Design review of a minibinder against a Strongyloidea oxidoreductase

The target was a Strongyloidea short-chain dehydrogenase/reductase family protein, possibly one domain of it: MTSPVVLVTGVTSNLGKAIVRRLAFAGYKVAAADRCANLVSEVAVDNKKVGGDVVGFAVDVGDSSQRDELISRVASEMGSLDSLVVVPPDNDVHGDIMETSTKQFDKLFNDRLTIPFKLTKAALPTLQKSK

The starting binder had 65 residues: VVVVHKKGKDEELEDIVEEVIDEVVPDEPTNLQKFIAKVLLRILRELLGDKMKPKVKQPKKKKNN

The binder's first strand paired with the target strand at Leu84 and Val86. Its first helix lay against target Leu15, Ile19, Arg22 and Leu23, and its second followed a largely hydrophobic helical face from target Leu108 to Leu124. All structures here were modelled, and every effect on binding came from calculation rather than experiment.

1. L48E replaced a leucine in the binder's second helix that rested against target Thr120 and Leu124. It was predicted to weaken binding relative to the starting design, the current lead. Glutamate only grazed Leu124, and its charge probably suited this nonpolar patch poorly.

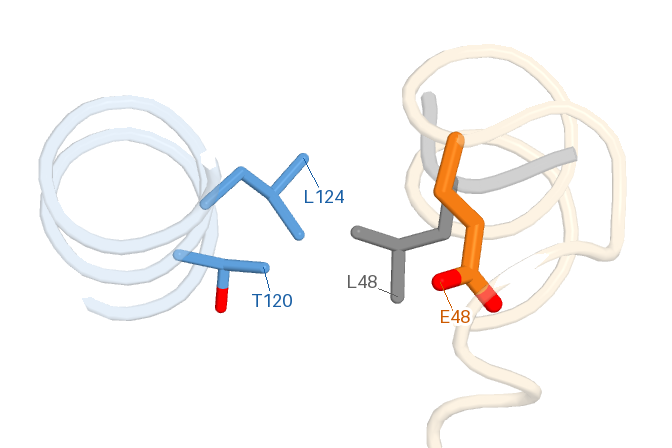
L48E beside target Thr120 and Leu124, with the old side chain gray, the new one orange and target residues blue. Throughout, dashed lines are the polar contacts of just the one model drawn; the text follows the consensus of the predictions, so the two can differ.

2. L13N and V20A altered the first helix, where Leu13 touched target Val6, Leu23 and Val85, and Val20 met target Ala18, Ile19 and Arg22. By the model, this mutant was less likely to bind. Asn13 hydrogen-bonded to target Tyr28 and Ser83 but gave up leucine's hydrophobic contacts, while Ala20 lost Arg22. Reduced burial was a plausible cause, though neither replacement was tested alone.

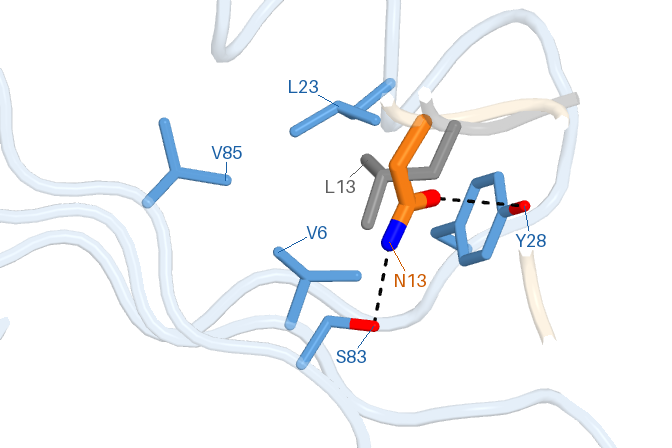
L13N with target Val6, Leu23, Tyr28, Ser83 and Val85.

3. V39L enlarged a second-helix residue touching target Leu113. Predicted binding was essentially unchanged, so the current lead stayed. Leucine met the same partner, and its extra carbon apparently found nothing more to cover.

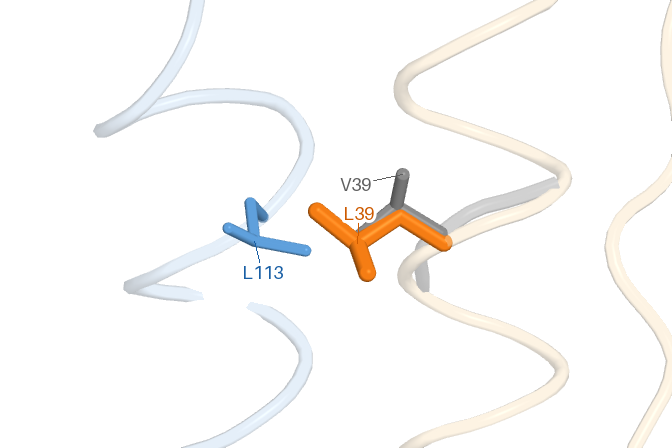
V39L next to target Leu113.

4. V4S changed a strand residue whose backbone paired with target Leu84, and L32V shortened a second-helix contact with target Leu108. Together they were expected to hurt. The backbone pairing survived, but Val32 hardly reached Leu108, and binder Lys6 lost target Gln128. Serine's weaker strand preference or valine's shorter reach could have been responsible.

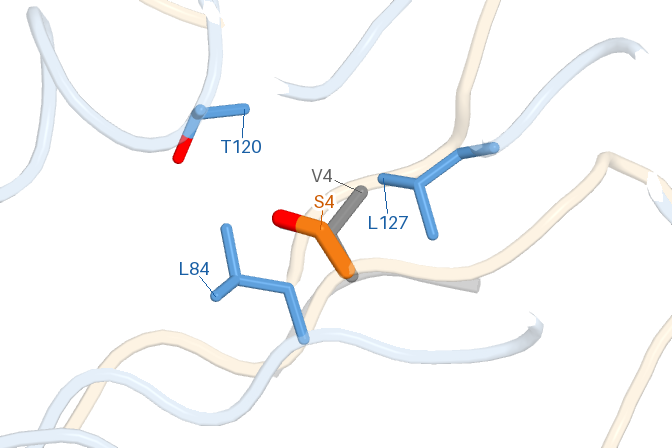
V4S among target Leu84, Thr120 and Leu127.

5. V1I lengthened the binder's first residue, which lay against target Val87. The replacement was predicted to weaken binding. Isoleucine kept Val87 and added target Leu15, while binder Val17 lost target Ile19. The added bulk may have disturbed the fit between strand and helix.

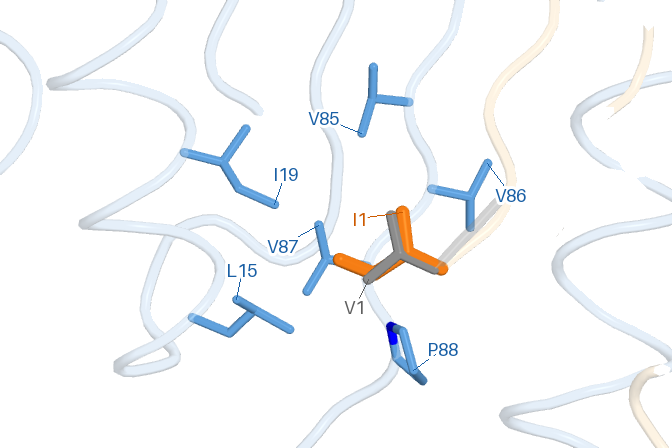
V1I surrounded by target Leu15, Ile19 and Val85 to Pro88.

6. V17I and L44E changed one residue in each helix: Val17 touched target Ile19 and Val85, and Leu44 touched target Thr120. The model made this mutant far less likely to bind. Ile17 retained both partners, whereas Glu44 no longer engaged the target, and contacts along the binder's first strand rearranged. A charge on the hydrophobic face was the likelier culprit, but the pairing left that unproven.

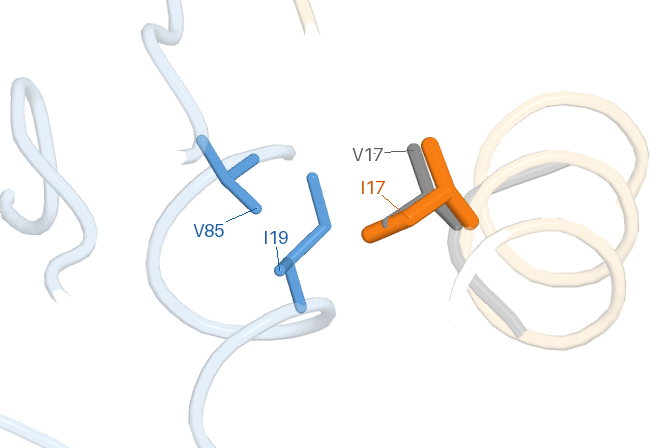
V17I with target Ile19 and Val85.

7. V20T introduced a hydroxyl where the first helix met target Ala18, Ile19 and Arg22. It was expected to make little difference and was not kept. Threonine held the same partners, probably because it resembles valine in shape, although binder Glu19 lost its salt bridge to Arg22.

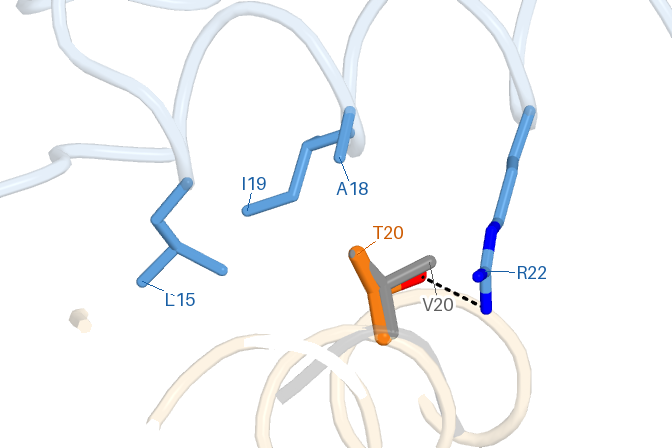
V20T near target Leu15, Ala18, Ile19 and Arg22.

8. N31D added a charge at a second-helix position with no lasting hold on the target. Predicted binding stayed level with the current lead. Aspartate also remained clear of the target, which probably explained the indifference.

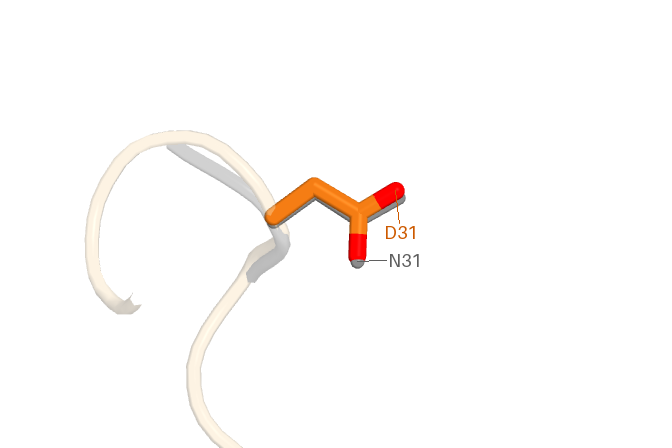
N31D, with no target residue near enough to draw.

9. Q33E put an acid in place of a second-helix glutamine lying against target Arg112. By the model, the mutant was about as likely to bind, and it was not adopted. Glutamate formed a salt bridge with Arg112 and touched target Leu108. Binder Thr30 and Met52 lost target His94 and Leu124, respectively, perhaps offsetting the gain.

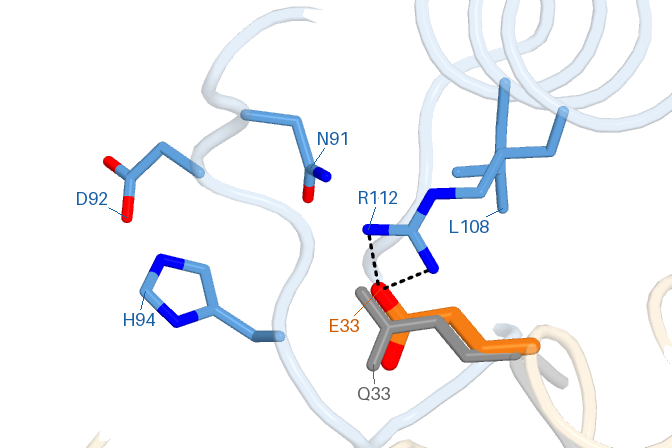
Q33E with target Asn91, Asp92, His94, Leu108 and Arg112.

10. L48M substituted a flexible chain for the leucine on target Thr120 and Leu124. This was expected to hurt binding. Methionine retained only Leu124, and contacts shifted along the binder's first strand, suggesting that hydrophobicity alone did not reproduce leucine's fit.

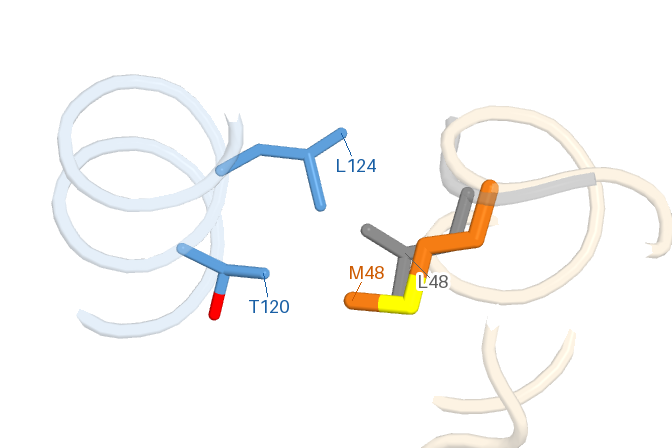
L48M beside target Thr120 and Leu124.

11. E23Q neutralized a first-helix glutamate that formed a salt bridge with target Arg22. No appreciable change in binding was predicted, and the current lead stood. Glutamine scarcely met the arginine, but binder Glu19 still paired with it, possibly making the second acid dispensable.

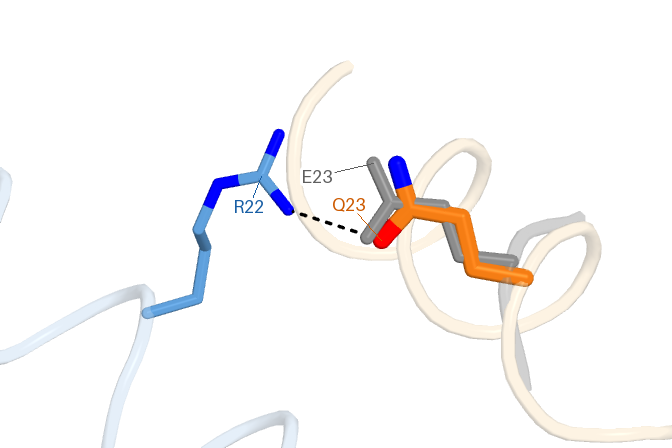
Target Arg22 alongside E23Q.

12. Q33D and L48S shortened the residues touching target Arg112 and the Thr120–Leu124 patch, respectively. The pair was expected neither to help nor to hurt, and was not kept. Asp33 made a salt bridge with Arg112, while Ser48 touched only Leu124. A gain may have masked a loss, or the small serine may simply have been tolerated.

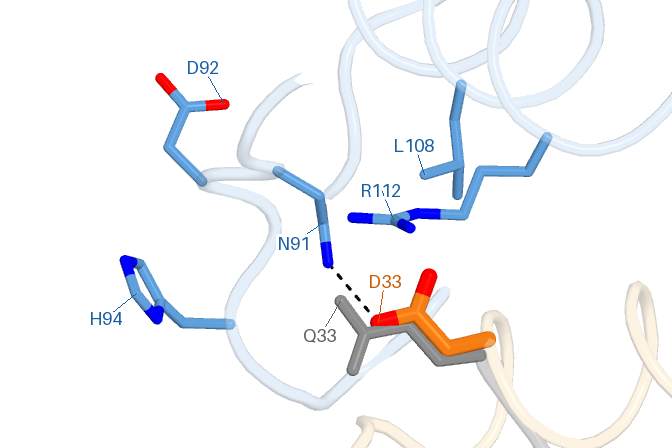
Q33D among target Asn91, Asp92, His94, Leu108 and Arg112.

13. L48I moved the branch point of the side chain facing target Thr120 and Leu124. This mutant was less likely to bind, by the model. Isoleucine kept both partners, so its contacts did not explain the decline. Branching next to the backbone may have suited the helix less well.

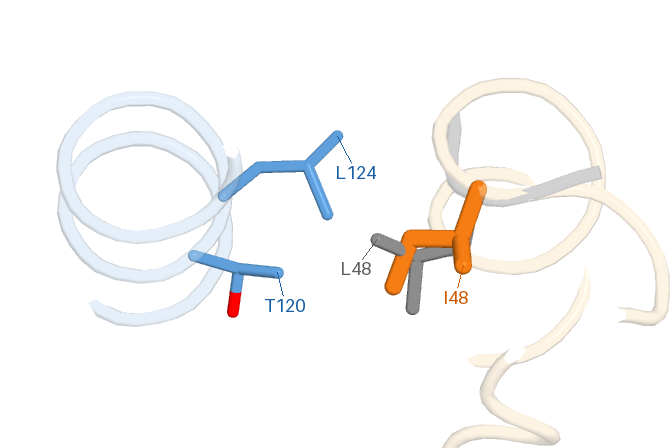
L48I against target Thr120 and Leu124.

14. V2I enlarged a strand residue touching target Val86 and Pro116, and Q33N shortened the glutamine on target Arg112. The combination was predicted to weaken binding. Ile2 kept its backbone hydrogen bond to Val86 but lost its side-chain contacts, while Asn33 hydrogen-bonded to target Asp92 and Arg112. Crowding at the strand was a possible cause, though the effects were not separated.

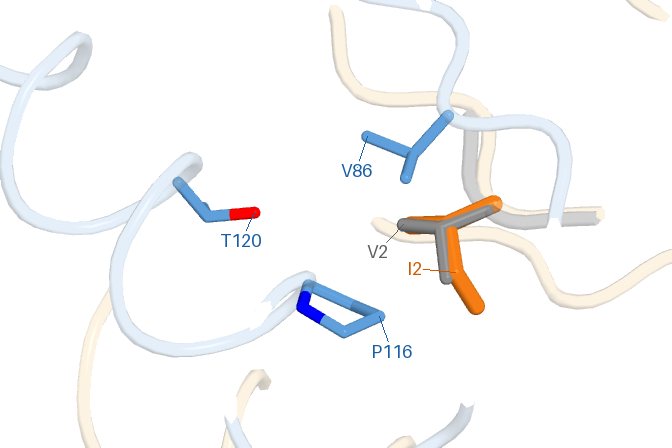
V2I with target Val86, Pro116 and Thr120.

15. P54V, in the binder's second strand, and K60S, in the following loop, replaced residues that had no persistent target partners. The pair was predicted to strengthen binding and became the current lead. Neither new residue engaged the target, and the small shifts elsewhere offered no clear explanation. Valine may have regularized the strand, since proline lacks a backbone hydrogen-bond donor, but neither replacement could be credited individually.

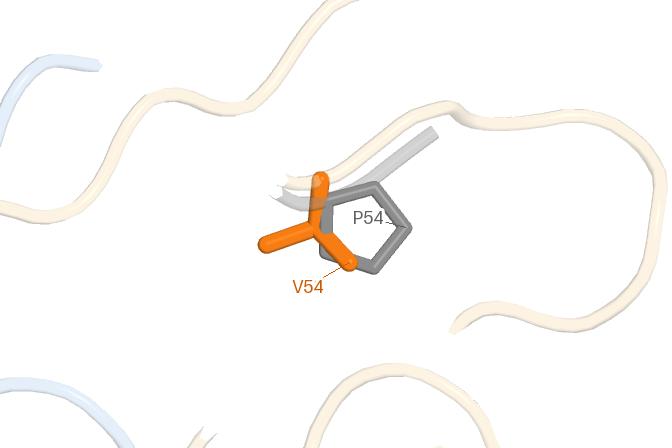
P54V, with no target residue within drawing range.

16. Q33E revisited the glutamine beside target Arg112, now with Val54 and Ser60 present. This time it was expected to help, and it was carried forward. Glu33 formed a salt bridge with Arg112 and a hydrogen bond to target Asn91, while binder Gln58 also hydrogen-bonded to Arg112. Mutant 9 had the salt bridge without a predicted benefit, so the wider polar network probably mattered.

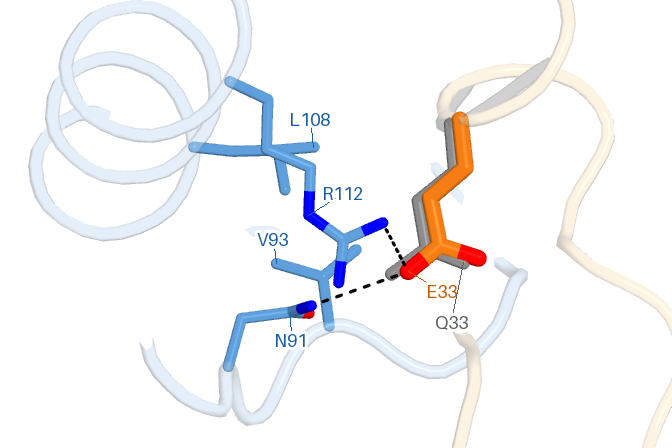
Q33E with target Asn91, Val93, Leu108 and Arg112.

17. Q58D placed an acid at the loop position that hydrogen-bonded to target Arg112. The model judged this mutant less likely to bind than the current lead. Aspartate lost touch with the target, and neighboring binder Pro59 lost target Leu15. Despite its complementary charge, it was probably too short, or was repelled by binder Glu33.

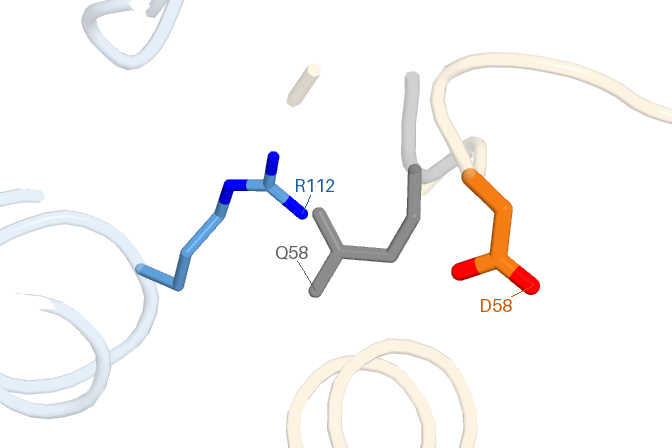
Q58D and target Arg112.

The best design was mutant 16, carrying Q33E, P54V and K60S. It was predicted to bind far better than the starting design, with a confidently modelled interface: VVVVHKKGKDEELEDIVEEVIDEVVPDEPTNLEKFIAKVLLRILRELLGDKMKVKVKQPSKKKNN

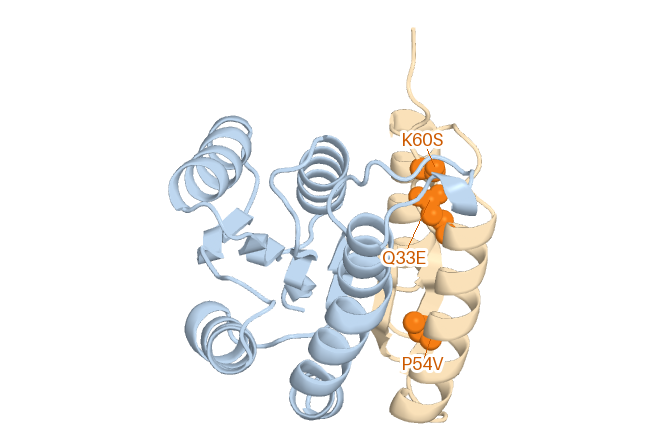
The final complex, with the target pale blue, the binder pale orange and side chains differing from the start as orange spheres.

The predictions favored a binder that paired its backbone with target Leu84 and Val86 and flanked that strand with closely fitted hydrophobic side chains. Valine suited binder positions 1, 2 and 4. Binder Leu13, Val17 and Val20 covered target Ala18, Ile19, Leu23 and Val85, with threonine tolerated at position 20. Binder Leu32, Ile36, Leu40, Leu44, Leu47 and Leu48 lined the target's other helical face, although not all were varied.

At the polar edges, the model favored Glu33 and Gln58 around target Arg112, in a binder carrying Val54 and Ser60. Near target Arg22, Glu23 appeared optional while Glu19 remained. The predictions argued against acids at 48 or 58, methionine or isoleucine at 48, and extra bulk at position 1. From paired replacements only, they also cautioned against enlarging Val2, shortening Leu32, or putting polar residues at 4, 13 and especially 44.